Scientist: The target is cytidylate kinase from Eubacteriales: MANTIITIGRQFGSGGHEIGKIAAKELGIECYDSRLIQMASEKSCIGMEHLKPVDEKRANPWLYTVPSDYSNEMTGFGLPMNDMLFNVQSQVIRQLADRESCIIVGRCADSVLESYPNVISVFIRANMPERIKRITERQNISSREAEILIKKRDKDRSLYYNFFTDKKWGRAESYDIVLNSTTLGVDRCVQIICSLVK

The starting minibinder is: MKELLKIFYIIYFLFAEVYSLIEENYDDSYDPDYIDFLFEELEIVRKEMNELIDSGVIDKLSEEEKELVIYYKENIEYVYEKLKKLKEKQ

Backbone model:
């Protein structure tokens, strides 16, 4: 029986990572996030080579913004360095999916695994007032500071996702299911995600 | 030019997913060794970014590219100060 993989994209401060961890615990499977994927990538000889300067024939014009705004189009070419780092991350993600059923949060896992059977892509969003409340409480900062931080981090996630995929971060058509954690609550989002695994 | 690519690769990798998880302060289960790791990585990126800016090489970039450099420099300084405080509490 093929492994079942849930991928979770999410707005900053939506509780998406929390939802993924709780769902994984209830399902008895692992939840992998960007922290764990980075640590696994660094144990790889390939990952370490890509982090140190090496003459790469395709080292290139990533610093020049390429105008076309299709999914992987911040440069028009994937920069050779970007391709190397993304390829190492992608290899780790594929190895995890081959090894076991799991939940993977972030790192464009939905795109990396799009040809795999039994992959369901989820995006967690929330209303801005709830996101501000969550961040103010967790960071002990003002609502104004939280709103600024939220916008910056959503921008970072969007830039990363759109750069490496043919899709648009946070758009309904990029995912199999979009859940609003404000209206559903964390528990209901967890229940829905768990029901996708059979 | 290779140096600038390295810095931007690290920045995209670090900010889009890794640092945002810490900023969400999701489960307070920070691993001190992981915080030290991130601080060391960010300190390297911070120094390389500042050296690149001080060298004047970014003056040859387009205005859009300069705005990206400044954007990530500001983010690096913000996260550096936050990680420094977390490290000092340990």
């Amino acid at each position: 029986m093929a492994n079942t993989i849930i991928t979770i994209g999410r707005q900053f401060g939506s509780g998406g990572h929390e939802i993924g961890k709780i769902a994984a615990k209830e399902l008895g499977i692992e939840c992998y996030d960007s922290r764990l994927i980075q640590m696994a990538s660094e144990k790889s000889c390939i990952g370490m080579e890509h982090l140190k300067p090496v003459d790469e024939k395709r080292a290139n014009p990533w610093l020049y913004t390429v105008p076309s705004d299709y999914s992987n189009e911040m440069t028009g070419f994937g920069l050779p360095m970007n391709d190397m780092l993304f390829n190492v991350q992608s290899q780790v993600i594929r190895q995890l999916a081959d090894r076991e059923s799991c939940i993977i949060v972030g790192r464009c896992a939905d795109s990396v695994l799009e040809s795999y059977p039994n992959v369901i892509s989820v995006f967690i969003r929330a209303n801005m007032p709830e996101r501000i409340k969550r961040i103010t409480e967790r960071q002990n900062i003002s609502s104004r500071e939280a709103e600024i931080l939220i916008k910056k981090r959503d921008k970072d996630r969007s830039l990363y996702y759109n750069f490496f995929t043919d899709k648009k971060w946070g758009r309904a058509e990029s995912y199999d299911i979009v859940l609003n954690s404000t209206t559903l609550g964390v528990d209901r989002c967890v229940q829905i995600i768990c029901s996708l695994v059979k | 030019m290779k140096e600038l690519l390295k810095i931007f690769y690290i920045i995209y990798f670090l900010f889009a997913e890794v640092y945002s998880l810490i900023e969400e302060n999701y489960d307070d289960s920070y691993d001190p060794d992981y915080i030290d790791f991130l601080f060391e990585e960010l300190e390297i990126v911070r120094k390389e970014m500042n050296e690149l800016i001080d060298s004047g090489v970014i003056d040859k970039l387009s205005e859009e590219e300069k705005e990206l450099v400044i954007y990530y420099k500001e983010n690096i300084e913000y996260v550096y100060e936050k990680l420094k405080k977390l490290k000092e509490k340990q």

Every structure here, and every gain, loss or lack of change, is a computational estimate rather than a measurement.

What happens when the binder takes lysine 2 to arginine, tyrosine 9 to phenylalanine and alanine 16 to valine?

Colleague: That is expected to hurt badly. The variant finds no reliable pose, so the starting design stays. Of these first-helix residues, only Ala16 reaches the target, grazing its Asp156, and the contacts don't explain the loss.

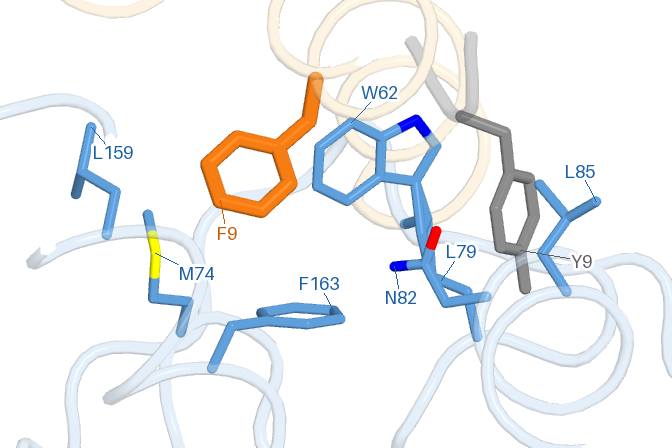
Tyrosine 9 to phenylalanine, overlaid on the earlier pose with target Leu85 and Phe163; old side chains are gray, new ones orange and target residues blue. Dashes in these pictures mark polar contacts in a single prediction; the discussion ignores those that don't recur across predictions.

Scientist: How about leucine 21 to aspartate, tyrosine 26 to glutamate and aspartate 27 to glutamate?

Colleague: Computed binding goes up, making this the running best. On the binder's first helix, Leu21 lies against target His17 and Asp33, whereas Asp21 forms salt bridges with target Arg10 and Arg157 and a hydrogen bond with Ser34. A carboxylate plausibly suits those arginines, though the pose shifts and no edit is isolated. On the second helix, Glu26 gives up the tyrosine's packing, and Glu27 keeps the bridge to target Lys21.

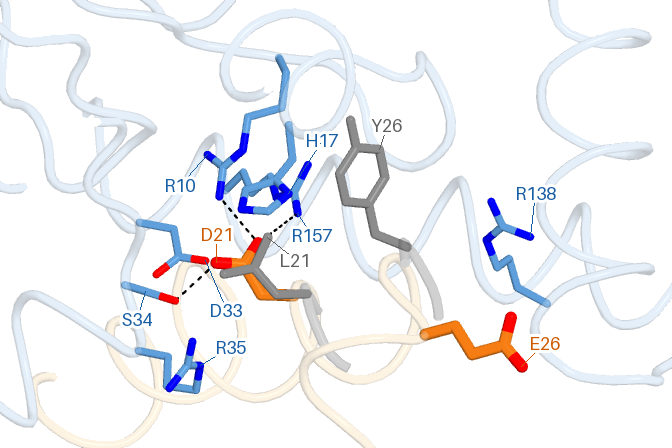
Leucine 21 to aspartate and tyrosine 26 to glutamate, with target Arg10, Ser34, Arg138 and Arg157.

Scientist: And valine 18 to lysine, tyrosine 34 to isoleucine and isoleucine 44 to alanine?

Colleague: They are predicted to destabilize the complex severely and are dropped. The binder's Lys18 gains a hydrogen bond to target Gln38 but lies against Arg35, where its positive charge may be unwelcome. On the third helix, Ile34 loses most of the tyrosine's packing on that arginine, and Ala44 no longer reaches target Arg58.

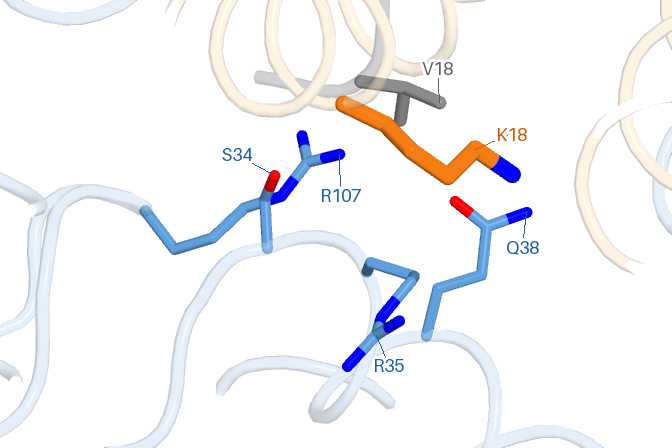
Valine 18 to lysine, with target Ser34, Arg35, Gln38 and Arg107.

Scientist: What of glutamate 17 to glutamine, isoleucine 22 to arginine and glutamate 23 to isoleucine?

Colleague: These are computed to be very unfavorable, with no dependable pose. In the running best, first-helix Glu17 pairs with target Arg10 and hydrogen-bonds to the backbone of Arg107, while Glu23 pairs with target Arg153. Binder Ile22 hardly participates. Removing acids that face arginines is the likely cost.

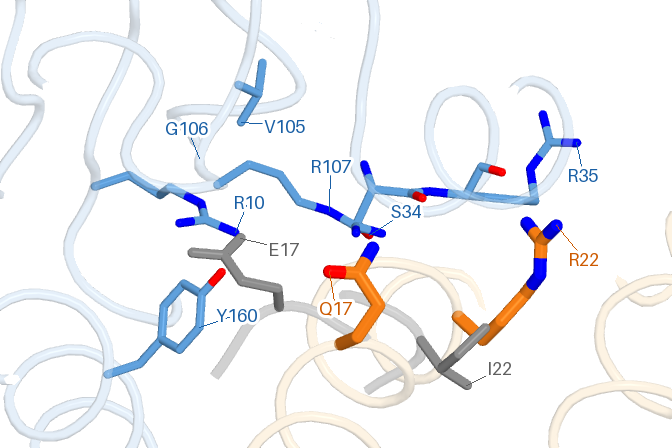
Glutamate 17 to glutamine and isoleucine 22 to arginine, overlaid on the earlier pose with target Arg10, Arg35 and Arg107.

Scientist: Next come phenylalanine 15 to leucine, serine 20 to aspartate and glutamate 24 to histidine.

Colleague: Computed binding goes down, so the running best stands. Along the binder's first helix, Leu15 moves from target Asp156 to Trp62, and Asp20 bridges to target Arg153. However, Ser20 and Glu24 both bond to target Arg157, and neither replacement does. Histidine's new hydrogen bond to target Arg138 apparently doesn't compensate.

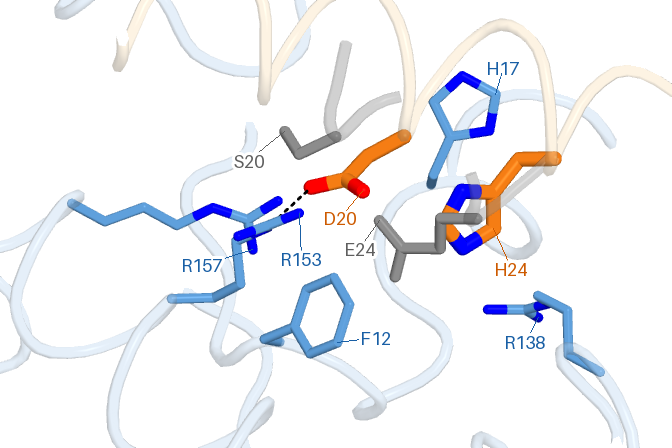
Glutamate 24 to histidine and serine 20 to aspartate, with the old binder overlaid on the new pose beside target Arg138, Arg153 and Arg157.

Scientist: Suppose the round is tyrosine 9 to phenylalanine, aspartate 21 to leucine and glutamate 48 to methionine.

Colleague: Expect it to hurt a great deal; none is kept. The binder's Leu21 returns to target His17 and Asp33, forfeiting the arginine salt bridges, which supports a role for aspartate. Binder Phe9 also trades packing on target Leu85, Phe86 and Phe164 for Phe163, and may share the blame. Third-helix Met48 rests on target Leu63.

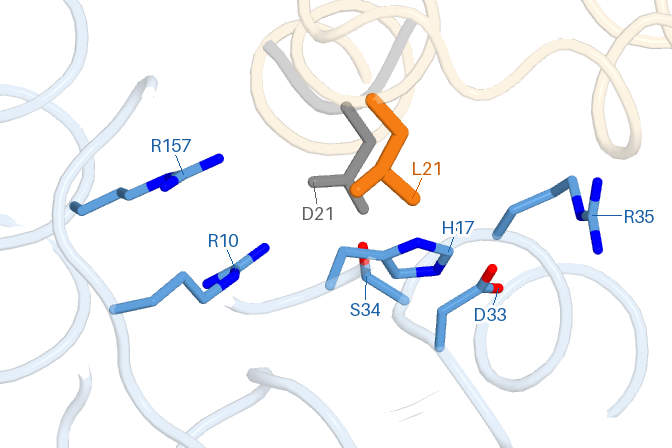
Aspartate 21 to leucine, with target Arg10, His17, Asp33 and Arg157.

Scientist: What about phenylalanine 13 to glutamine, glutamate 17 to alanine and glutamate 41 to glutamine?

Colleague: The complex is predicted to be greatly destabilized, and no convincing pose emerges. In the running best, which stays, Phe13 packs among target Trp62, Arg107 and Tyr160, while third-helix Glu41 only brushes the surface. I suspect position 17, since alanine cannot pair with target Arg10.

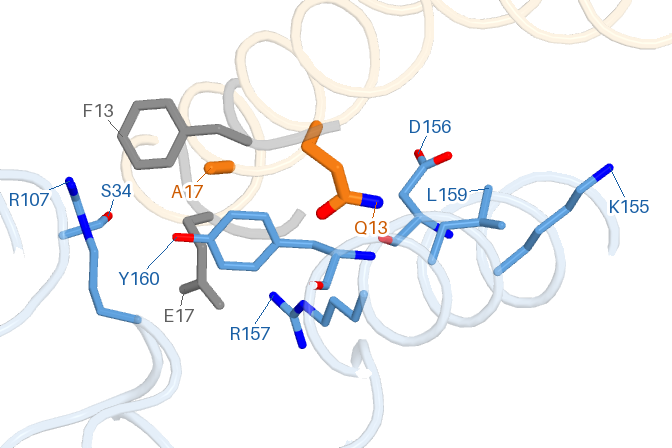
Glutamate 17 to alanine and phenylalanine 13 to glutamine, overlaid on the earlier pose with target Ser34, Arg107 and Tyr160.

Scientist: Then alanine 16 to methionine, aspartate 28 to leucine and tyrosine 71 to histidine?

Colleague: That set is computed to be favorable and becomes the running best. The pose shifts, with binder Met16 lying on target Arg153 instead of Asp156, Arg157 and Tyr160. Second-helix Leu28 loses a salt bridge to target Arg35 but also escapes a like charge, target Asp33. Fourth-helix His71 retains only the tyrosine's packing on target Lys152. These mixed trades don't single out a cause.

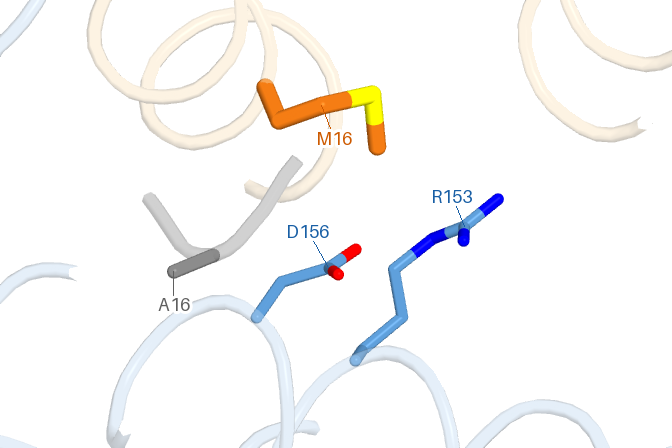
Alanine 16 to methionine, with the old binder overlaid on the new pose beside target Arg153 and Asp156.

Scientist: How do aspartate 21 to glutamate, leucine 28 to glutamine and asparagine 75 to leucine fare?

Colleague: Computed binding falls sharply, and they are discarded. Binder Glu21 still pairs with target Arg10, but loses Arg157 and approaches the negative Asp33, so length seems to matter as well as charge. Fourth-helix Leu75 cannot make the asparagine's hydrogen bond to target Arg153, and binder Gln28 remains peripheral.

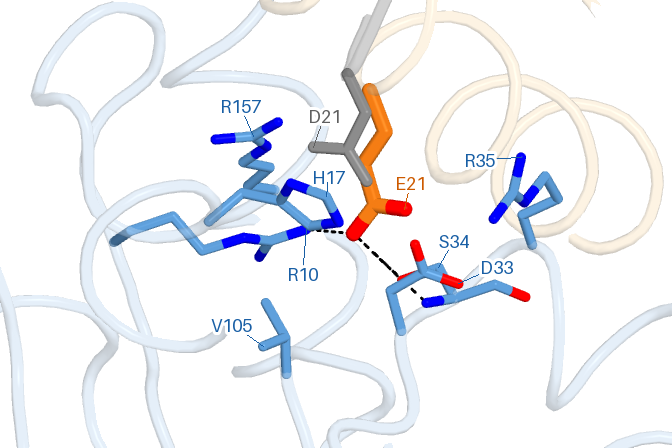
Aspartate 21 to glutamate, with target Arg10, Asp33, Ser34 and Arg157.

Scientist: And glutamate 17 to lysine, glutamate 41 to alanine and tyrosine 78 to phenylalanine?

Colleague: They are expected to hurt severely, leaving no trustworthy pose. In the unchanged running best, Glu17 bridges target Arg10 and Arg107, which would probably repel a lysine. Binder Glu41 hydrogen-bonds to target Gln38, and fourth-helix Tyr78 makes only glancing contact.

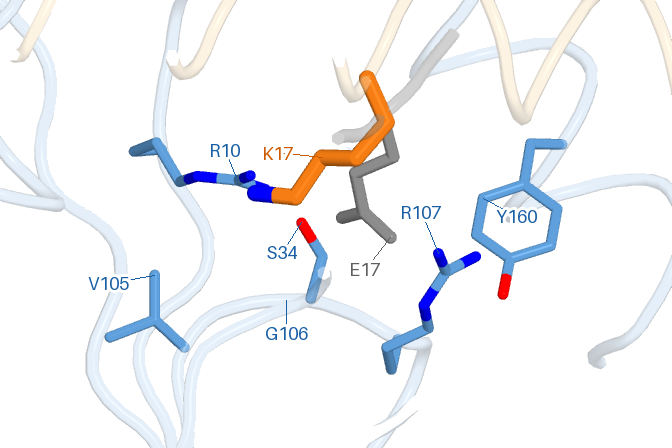
Glutamate 17 to lysine, overlaid on the earlier pose with target Arg10, Arg107 and Tyr160.

Scientist: What follows from isoleucine 10 to valine, leucine 14 to isoleucine and glutamate 17 to aspartate?

Colleague: The result is computed to be unfavorable and isn't kept. Binder Asp17 preserves the salt bridges but loses the hydrogen bond to target Arg107's backbone and the packing on Tyr160, perhaps through shorter reach. On the same helix, Val10 loses target Phe164, and Ile14 packs on target Trp62 and Leu85 instead of Arg107 and Tyr160.

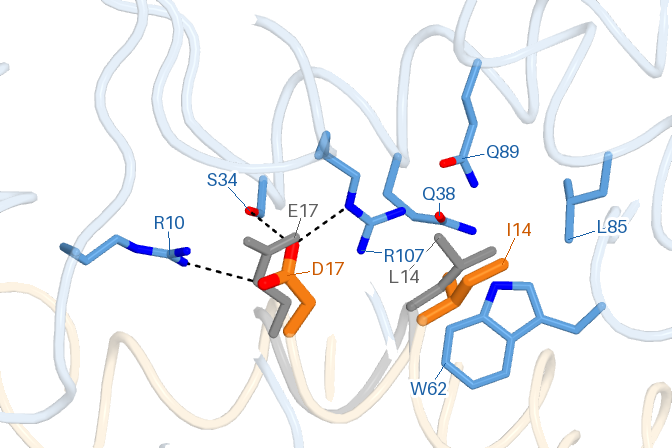
Glutamate 17 to aspartate and leucine 14 to isoleucine, with target Arg10, Trp62, Leu85 and Arg107.

Scientist: Consider lysine 6 to isoleucine, phenylalanine 13 to asparagine and glutamate 41 to alanine.

Colleague: Computed binding is essentially unchanged, so the running best stays. First-helix Ile6 loses the bridge to target Asp83, and Asn13 keeps target Tyr160 but not Leu159. Binder Ala41 leaves target Gln38 and the like-charged Glu42 for Trp62. Gains and losses may cancel. This tolerance also points toward position 17 in the earlier rounds that changed it alongside 13 or 41.

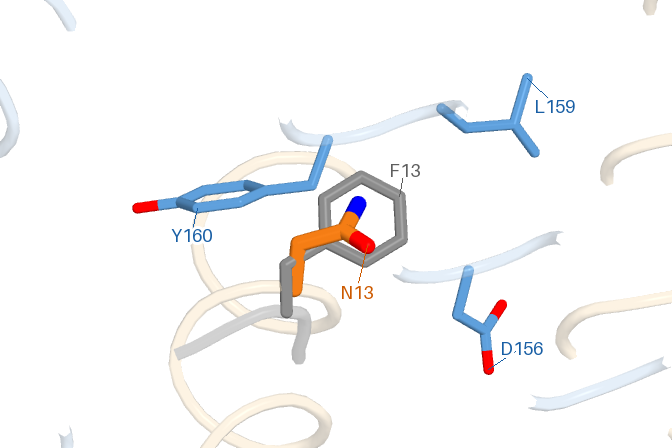
Phenylalanine 13 to asparagine, with target Asp156, Leu159 and Tyr160.

Scientist: What about tyrosine 12 to asparagine and histidine 71 to aspartate?

Colleague: The pair is predicted to destabilize the complex and is set aside. The binder's Tyr12 skims target Asp156 and its His71 rests on target Lys152, but neither replacement holds a steady contact. The smaller side chains may simply fall short.

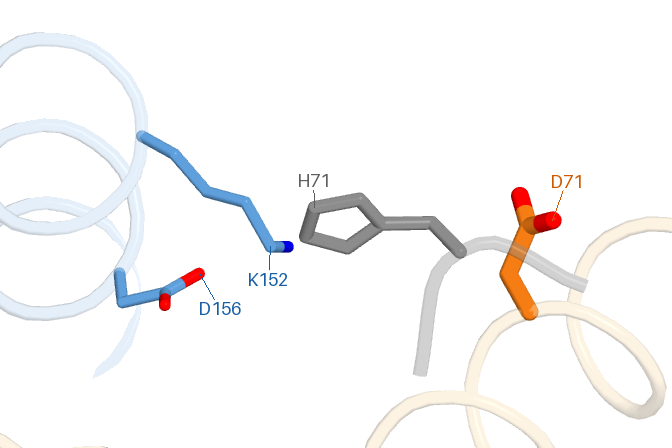
Histidine 71 to aspartate, with target Lys152 and Asp156.

Scientist: And lysine 6 to arginine, isoleucine 7 to asparagine and glutamate 41 to glutamine?

Colleague: Together they are expected to help, giving a new running best. Binder Arg6 keeps the bridge to target Asp83, and Asn7 adds a hydrogen bond involving the backbone with target Asn82, where isoleucine had no stable contact. Binder Gln41 swaps its hydrogen bond to target Gln38 for packing on Trp62. Shedding the charge near target Glu42 may contribute.

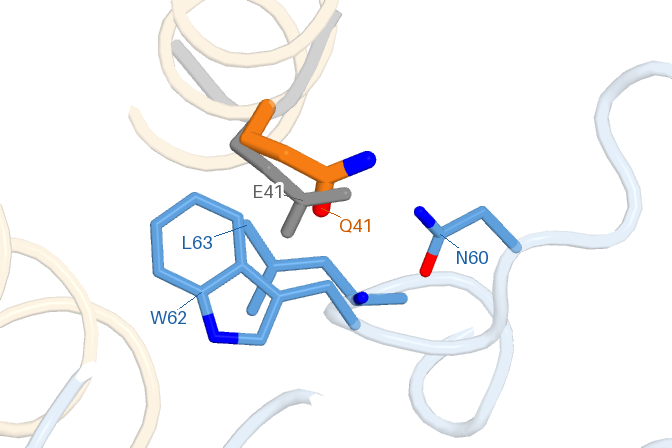
Glutamate 41 to glutamine, with the old binder overlaid on the new pose beside target Asn60, Trp62 and Leu63.

Scientist: How about asparagine 25 to histidine and glutamine 41 to asparagine?

Colleague: The predicted effect is neutral, and neither is carried forward. Binder residue 25, in a loop, only grazes the target either way, and Asn41 packs on target Trp62 as glutamine does.

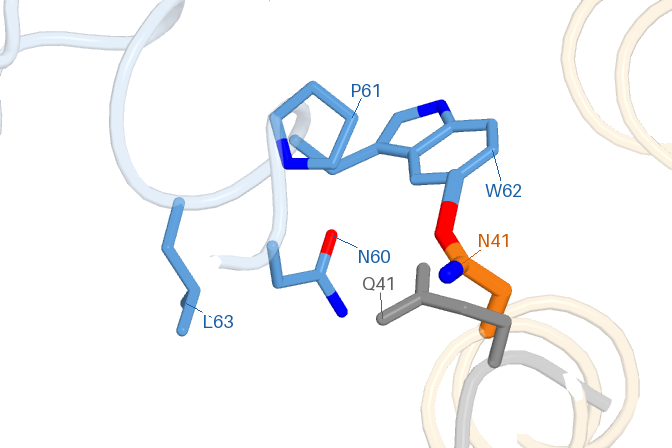
Glutamine 41 to asparagine, with target Asn60, Trp62 and Leu63.

Scientist: Then isoleucine 11 to lysine and leucine 14 to isoleucine?

Colleague: Computed binding goes up, and this becomes the running best. First-helix Lys11 stays at the margin near target Asn82. Binder Ile14 leaves target Leu85, Gln89, Arg107 and Tyr160 for Phe86 and Phe164, plausible partners for a hydrophobic side chain. The same edit packs differently in the earlier, unfavorable round, so any benefit probably depends on context.

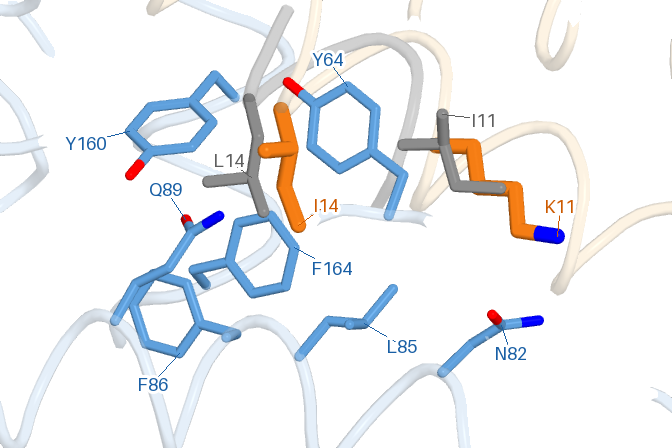
Leucine 14 to isoleucine and isoleucine 11 to lysine, with target Asn82, Phe86 and Phe164.

Scientist: What of aspartate 21 to tyrosine, phenylalanine 37 to leucine and glutamine 41 to phenylalanine?

Colleague: They are computed to be strongly unfavorable and are dropped. Binder Tyr21 lies against target Asp33 and Ser34 without the bridge to Arg10, again suggesting that this site prefers a short acid. On the third helix, Leu37 exchanges target Gln38 and Leu63 for Asn60, and Phe41 moves from target Leu63 to Trp62.

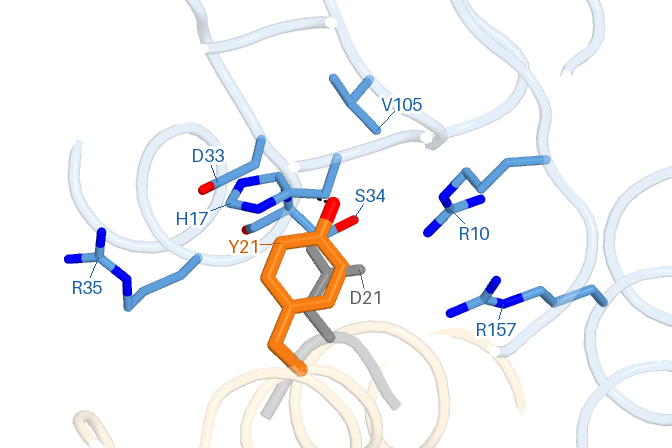
Aspartate 21 to tyrosine, with target Arg10, Asp33, Ser34 and Arg157.

Scientist: Which design is best overall?

Colleague: The one from the round that adds Lys11 and Ile14. Its predicted binding is far better than the start's, and its modelled interface is confident. Its sequence is: MKELLRNFYIKYFIFMEVYSDIEENEELSYDPDYIDFLFEQLEIVRKEMNELIDSGVIDKLSEEEKELVIHYKENIEYVYEKLKKLKEKQ

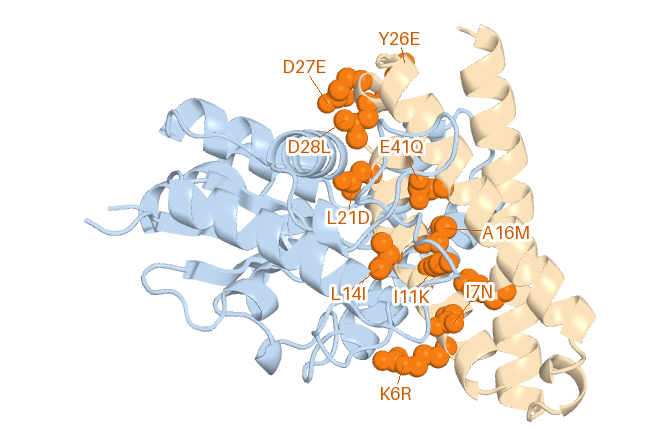
The whole final complex, with the target pale blue, the binder pale orange and side chains that differ from the start as orange spheres.

Scientist: So what does this target want from a binder?

Colleague: The predictions favor a first helix that presents acids to the target's arginines: Glu17 and Asp21 to Arg10, Glu23 to Arg153 and Glu24 to Arg157. The evidence is strongest for glutamate at 17 and aspartate at 21, though every edit comes with others.

Earlier on that helix, they favor hydrophobic side chains at 10 and 14 against the target's phenylalanine patch, with Arg6 and Asn7 meeting target Asp83 and Asn82. Binder Tyr34 and Phe37 add packing, while His71 and Asn75 hydrogen-bond to target Asp156. Binder positions 13, 25 and 41 look more tolerant.

They disfavor neutralizing or reversing the first-helix acids, changing side-chain length at 17 or 21, placing lysine beside target Arg35, and shrinking binder residues 12 and 71 out of reach.